# Fitting a Nanobody to the Acidic Stretch of Ribosomal Protein uS8

Three glutamates in a row are a demanding surface to bind. They carry dense negative charge, yet their backbone can also form hydrogen bonds, so a partner has to satisfy both. On this target the glutamates run into a glycine and a tyrosine. Nearby lie lysines of the opposite charge, a histidine, and a few isoleucines that offer small greasy footholds. A binder therefore needs positive charge in one place, negative charge in another, and well-shaped hydrophobic contacts between them.

The target is small ribosomal subunit protein uS8 from Candidatus Levybacteria, a protein that helps organize ribosomal RNA in the small subunit. The binder is a nanobody, which meets its target through three loops, CDR1, CDR2 and CDR3. All structures and binding effects described here are computed predictions; none has been measured. Residues are numbered sequentially along each chain, not by an antibody scheme.

Target sequence: MNYPVGDFLIRIKNAYMAGKKEVVAPSSKNILAISKILEEEGYIKKTKENKEERKIIVELSYSGRIPALSDVKLVSKPSVHEYFGKRKLMRATRAHGISVVTTNKGIMTSKKARSIGVGGELICHIS

Starting nanobody sequence: QVQLQESGGGLVQAGGSLRLSCAASGQTFRLKGMGWFRQAPGKEREFVALINLVNDKTYYADSVQGRFTISRDNAETTVYLQMNSLKPEDTAVYYCAAGFLGNRREAEEMDYWGQGTQVTVSS

The starting nanobody is the first template. Each variant is compared with the current template and replaces it only if it is predicted to be better.

## CDR3 beside the glutamates

The first variant carries one swap, glycine 102 to leucine. Gly102 sits in the binder's CDR3, where its backbone hydrogen-bonds with the backbone of target Glu41. The swap is predicted to be very harmful, and the template stays as it was. The model no longer places the complex with confidence, so no new contacts can be read. A likely reason is size: leucine adds a bulky side chain where glycine has none, right beside the target's backbone.

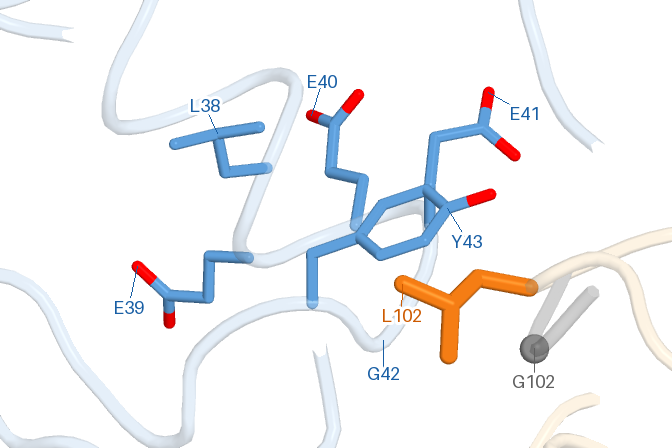
Glycine 102 to leucine, with the old side chain in gray, the new one in orange and target residues Leu38 to Tyr43 in blue, laid onto the earlier design's pose. In every panel, a dashed line is a polar contact in that particular model; the description keeps to bonds found in a majority of the models.

## CDR1 and the lysine 111 contact

The next variant joins two swaps, arginine 30 to serine in CDR1 and glutamate 109 to aspartate in CDR3. Binder Arg30 grazes target His96, while binder Glu109 packs against target Lys111 and forms a salt bridge with it. Predicted affinity increases, and both swaps enter the template.

Ser30 makes no lasting contact, and Asp109 keeps both the packing and the salt bridge. Elsewhere, the side chain of binder Asn52 gains a hydrogen bond to the backbone of target Glu40. Binder Asn55 loses its packing on target Lys45, and binder Asn103 loses its side-chain hydrogen bond to Glu40's backbone. Binder Arg104 no longer sits close to the like-charged Lys111, and that eased repulsion may contribute. The two swaps cannot be credited separately.

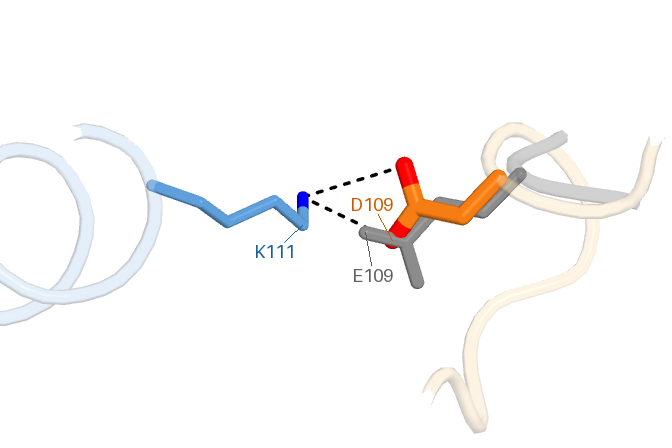
Glutamate 109 to aspartate, beside target Lys111.

## CDR2 beside glutamate 40

Tyrosine 59 to phenylalanine removes a single hydroxyl group. Tyr59 lies in the binder's CDR2 and touches target Glu40 lightly. This variant scores far below the template, which is kept. The complex again has no trustworthy predicted placement. Phenylalanine is less polar than tyrosine, which may suit an acidic neighbor poorly, but so light a contact does not explain so large a drop.

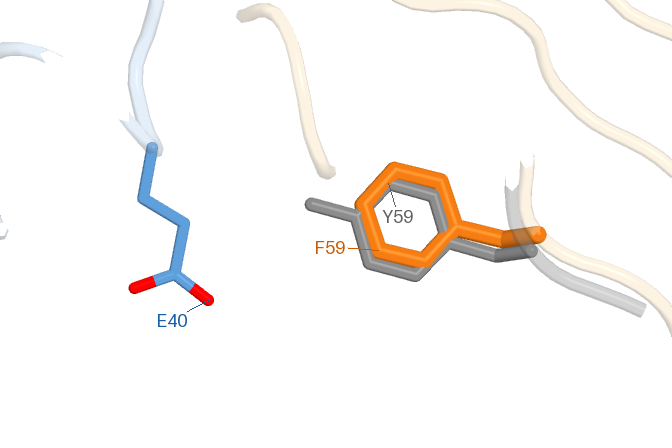
Tyrosine 59 to phenylalanine, beside target Glu40.

The same position changes again in a variant that pairs tyrosine 59 to arginine with glycine 99 to serine. Tyr59 still has its light touch on Glu40, and Gly99, in CDR3, has no steady target contact. The pair is predicted to be helpful, and both swaps are carried forward. The contacts hardly change: Arg59 also just brushes Glu40, and Ser99 touches nothing steadily. They do not explain the gain, though a positive charge near an acidic residue is a plausible contributor.

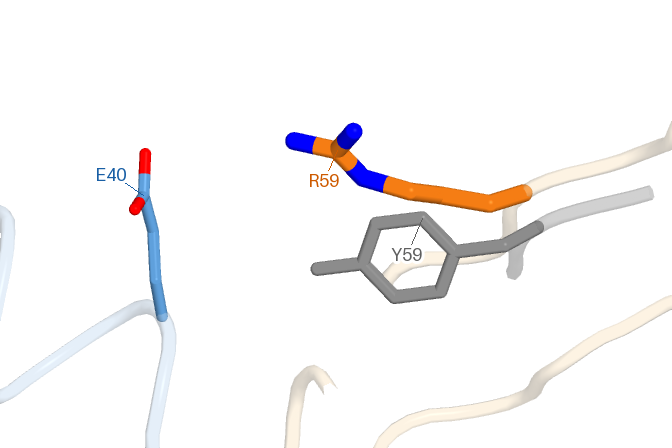
Tyrosine 59 to arginine, beside target Glu40.

## CDR3 position 103 and its neighbors

Now asparagine 103 to aspartate is combined with aspartate 109 to asparagine. In the template, binder Asn103 packs on target Glu40, and binder Asp109 packs on and salt-bridges target Lys111. Predicted affinity decreases sharply, and the template is unchanged.

Asp103 still packs on Glu40 and gains a backbone-to-backbone hydrogen bond with it, but now holds a like charge close by. Asn109 has a hydrogen bond to Lys111 in place of the salt bridge, and Arg104 is again near Lys111. The simplest inference is that both swaps put the wrong charge in place, though their shares cannot be separated.

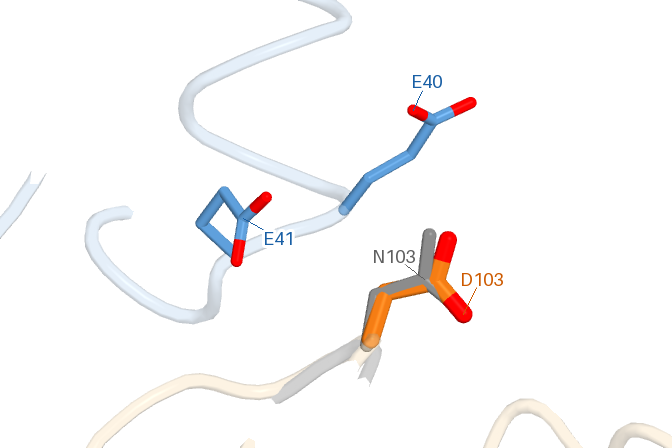
Asparagine 103 to aspartate, beside target Glu40 and Glu41.

Another pair is arginine 59 to leucine with asparagine 103 to glutamine. Binder Arg59 brushes target Glu40, and Asn103 packs on the same glutamate. Together the swaps are predicted to be harmful, so neither is kept. Leu59 loses its target contact. Gln103 keeps the packing and adds a backbone-to-backbone hydrogen bond with Glu40, while binder Lys57 gains a salt bridge with target Glu39. The model thus shows new contacts in a poorer design; losing Arg59's positive charge near the glutamates may outweigh them.

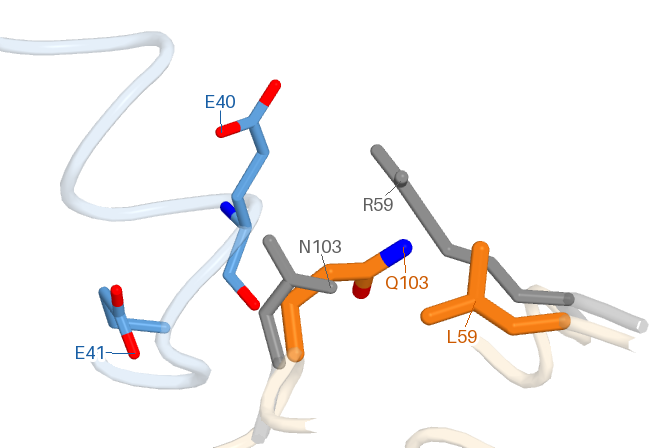
Arginine 59 to leucine and asparagine 103 to glutamine, beside target Glu40 and Glu41.

Asparagine 103 to aspartate returns, this time with glutamate 108 to glutamine. Asn103 packs on target Glu40 as before, and binder Glu108 has no steady target contact. The variant scores below the template, which stays in place. Asp103 brings its negative charge close to Glu40 without the packing, and Gln108 remains out of contact. Repulsion between the two acids is a reasonable explanation, although the second swap may also matter.

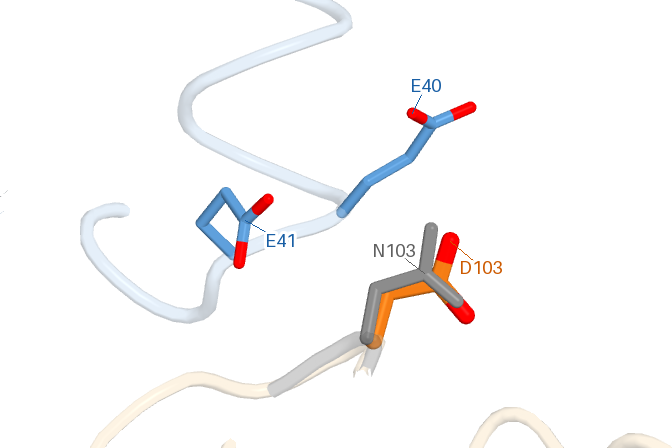
Asparagine 103 to aspartate, beside target Glu40 and Glu41.

Asparagine 103 to glycine is tested alone, removing the side chain that packs on target Glu40. It is predicted to be helpful, and Gly103 joins the template. Its backbone now hydrogen-bonds with the backbone of Glu40 and also to target Glu41. Three salt bridges appear elsewhere: binder Lys57 with target Glu39, Arg59 with Glu40, and Glu108 with Lys111. With no side chain to accommodate, glycine probably lets the loop sit more favorably against the glutamates.

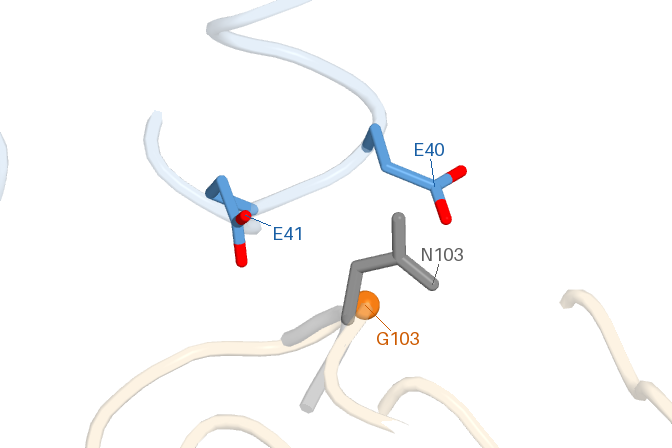
Asparagine 103 to glycine, beside target Glu40 and Glu41.

## The hydrophobic contacts and their charged surroundings

The next variant combines phenylalanine 29 to isoleucine in CDR1 with arginine 104 to threonine in CDR3. Binder Phe29 packs on target Ile66. Binder Arg104 salt-bridges target Glu41 but also sits near the like-charged Lys111. The pair is predicted to be harmful, and the template remains.

Ile29 packs on both Ser63 and Ile66 of the target, so contact there is not lost. Thr104 merely grazes Glu41, and Glu108's salt bridge with Lys111 disappears. Loss of the positive charge at 104 is the likelier cause, but the pairing leaves this unproven.

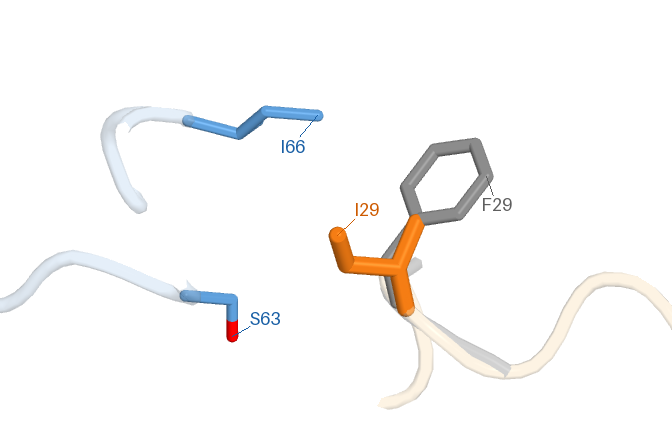
Phenylalanine 29 to isoleucine, beside target Ser63 and Ile66.

Phenylalanine 100 to leucine is a single swap in CDR3, at a residue that packs on target His96. It is predicted to be very harmful and is not kept. Leu100 has only slight contact with His96, and Gly103 loses its backbone hydrogen bond to Glu41. Leucine is greasy but not aromatic, so it probably makes a weaker partner for the histidine ring.

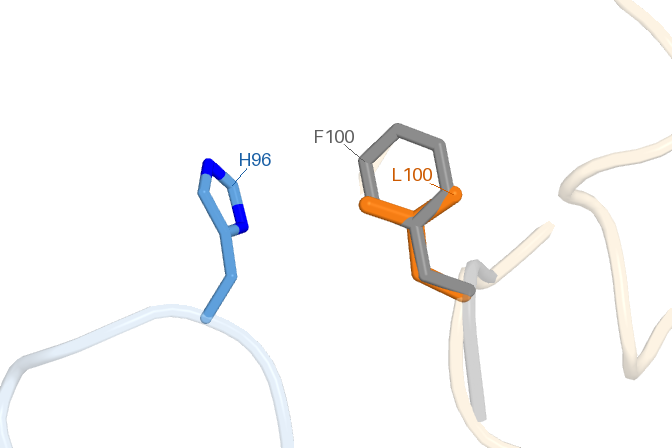
Phenylalanine 100 to leucine, beside target His96.

Leucine 101 to glycine is joined by glycine 103 to tyrosine. Binder Leu101 packs on target Glu41, Tyr43 and Ile98, while Gly103 makes its backbone hydrogen bonds with Glu40 and Glu41. Predicted affinity falls steeply, leaving the template as it was.

Gly101 retains a faint touch on Glu41. Tyr103 packs on Glu40 but loses the backbone hydrogen bonds, and Glu108 loses its salt bridge with Lys111. One swap removes a hydrophobic side chain and the other adds a large one, so a poorer fit is likely, with the blame shared.

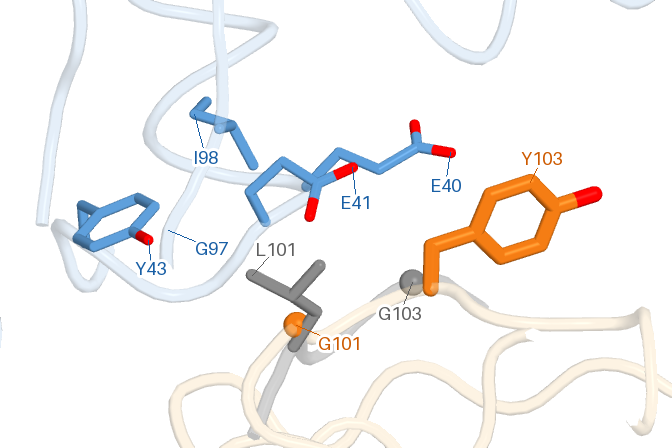
Leucine 101 to glycine and glycine 103 to tyrosine, beside target Glu40, Glu41, Tyr43, Gly97 and Ile98.

Lysine 57 to arginine in CDR2 is paired with leucine 101 to valine. Binder Lys57 salt-bridges target Glu39, and Leu101 has the packing just described. This variant scores far below the template, so both original residues stay. Arg57 forms salt bridges with both Glu39 and Glu40, and Arg104 packs on Lys111. Val101, however, only skims Glu41, Tyr43, Gly97 and Ile98. Valine is smaller than leucine and probably fills this site less well.

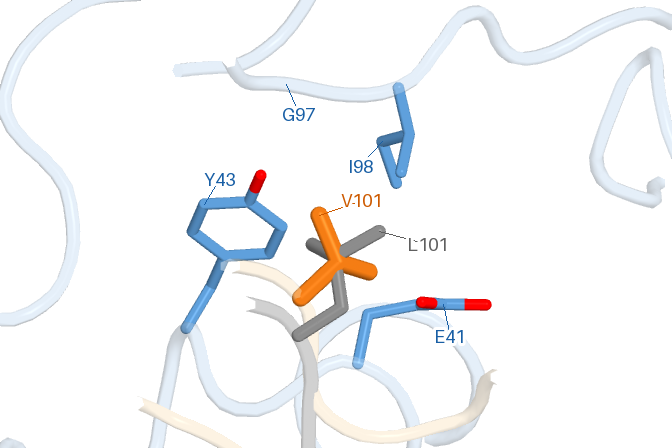
Leucine 101 to valine, beside target Glu41, Tyr43, Gly97 and Ile98.

## CDR1, CDR2 and CDR3 around the glutamates

Lysine 32 to valine in CDR1 is combined with glycine 103 to asparagine. Binder Lys32 packs on target Gly42, Tyr43 and Ala68, and its side chain hydrogen-bonds to Ala68's backbone. Gly103 holds its backbone bonds to Glu40 and Glu41. The pair is predicted to be very harmful, and the template stands. No reliable arrangement emerges, so there are no new contacts to compare. Valine cannot replace lysine's side-chain hydrogen bond, which may matter here, but the two effects are not separated.

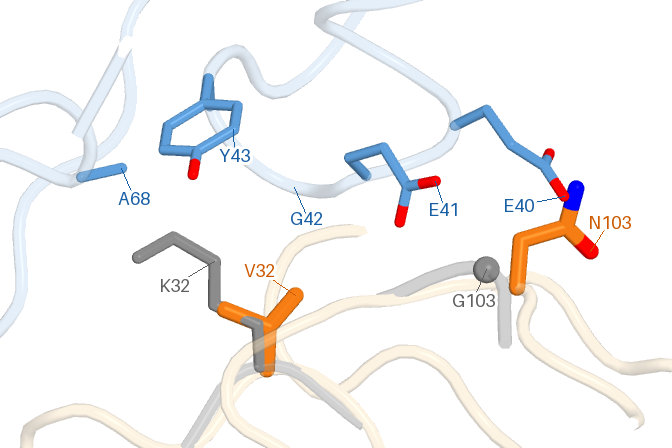
Lysine 32 to valine and glycine 103 to asparagine, beside target Glu40 to Tyr43 and Ala68, laid onto the earlier design's pose.

Leucine 101 to phenylalanine comes with glutamate 106 to phenylalanine. Leu101 packs on target Glu41, Tyr43 and Ile98; binder Glu106 lightly touches target Lys111. Predicted affinity drops by a large margin, and neither swap is retained.

Phe101 packs on Gly97 and Ile98 instead, and Phe106 has no steady target contact. Arg104 packs on Lys111, but Lys32 loses its packing on Ala68, Val54 its packing on Lys45, and Gly103 its backbone hydrogen bond to Glu41. Phenylalanine's larger side chain may be a poor fit at 101, though the second swap clouds that reading.

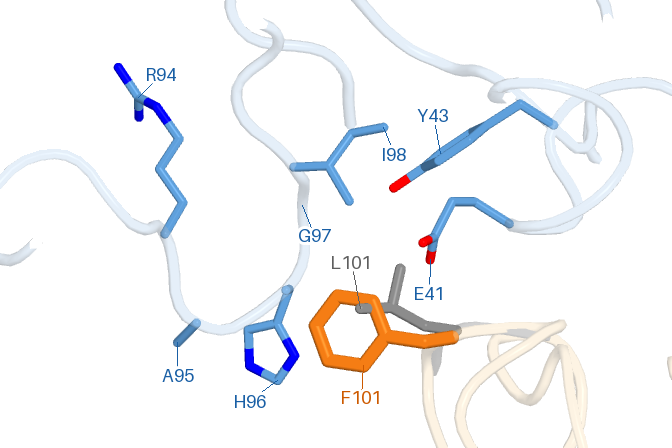
Leucine 101 to phenylalanine, beside target Glu41, Tyr43 and Arg94 to Ile98.

Asparagine 52 to threonine in CDR2 is joined by glycine 102 to asparagine in CDR3. The side chain of binder Asn52 hydrogen-bonds to Glu40's backbone, and Gly102's backbone hydrogen-bonds with Glu41. The pair is predicted to be very harmful, so the template keeps both residues. The model gives no dependable placement. An added side chain at 102 may again disturb the close backbone contact, but the change at 52 could contribute too.

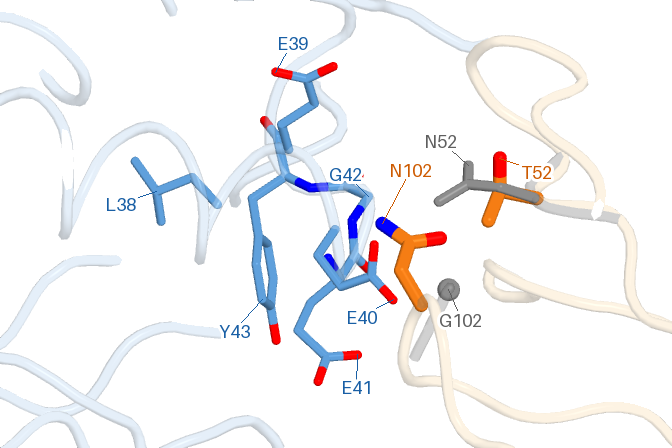
Asparagine 52 to threonine and glycine 102 to asparagine, beside target Leu38 to Tyr43, laid onto the earlier design's pose.

## What this target wants from a binder

The best design overall is the template carrying Ser30, Arg59, Ser99, Gly103 and Asp109. It is predicted to be far better than the starting nanobody, with a confidently modeled interface.

Final nanobody sequence: QVQLQESGGGLVQAGGSLRLSCAASGQTFSLKGMGWFRQAPGKEREFVALINLVNDKTRYADSVQGRFTISRDNAETTVYLQMNSLKPEDTAVYYCAASFLGGRREAEDMDYWGQGTQVTVSS

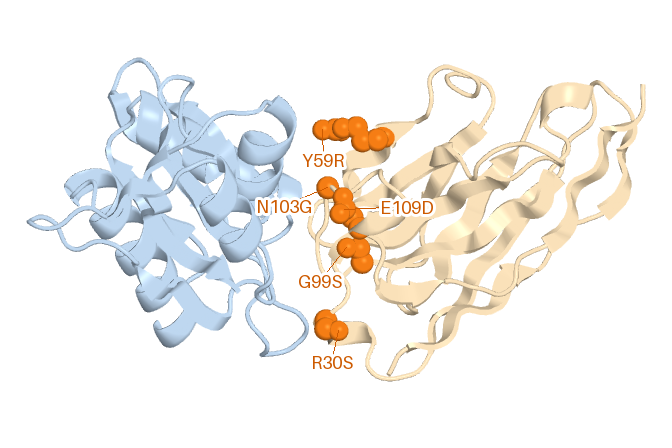
The whole final complex, with the target in pale blue, the binder in pale orange, and the side chains that differ from the start as orange spheres.

The predictions favor a CDR3 that comes close to Glu40 and Glu41 through its backbone. Glycine is the best residue seen at 102 and 103. Leucine at 102 and the change to glycine at 103 were tested alone, so these are the clearest lessons. Aspartate at 103 is best avoided beside the acidic target, although it was only tried in pairs.

Around that backbone contact, positive side chains suit the glutamates: Lys57, Arg59 and Arg104 all form salt bridges there in the final model. Arginine at 57 remains unresolved, because it was tried only alongside a change at 101. Near target Lys111 the need reverses, and acidic side chains at 108 and 109 fit.

The hydrophobic contacts appear to be particular about shape. Phe100 is favored over leucine against His96, a comparison made in isolation. Leu101 is favored over glycine, valine and phenylalanine, though each came with another swap. Phe29 packs on Ile66, but isoleucine there was never judged alone. Polar side chains matter too: Lys32, Asn52 and Asn55 reach the target's backbone, and the predictions favor keeping the first two, with doubt because their replacements were tested in pairs.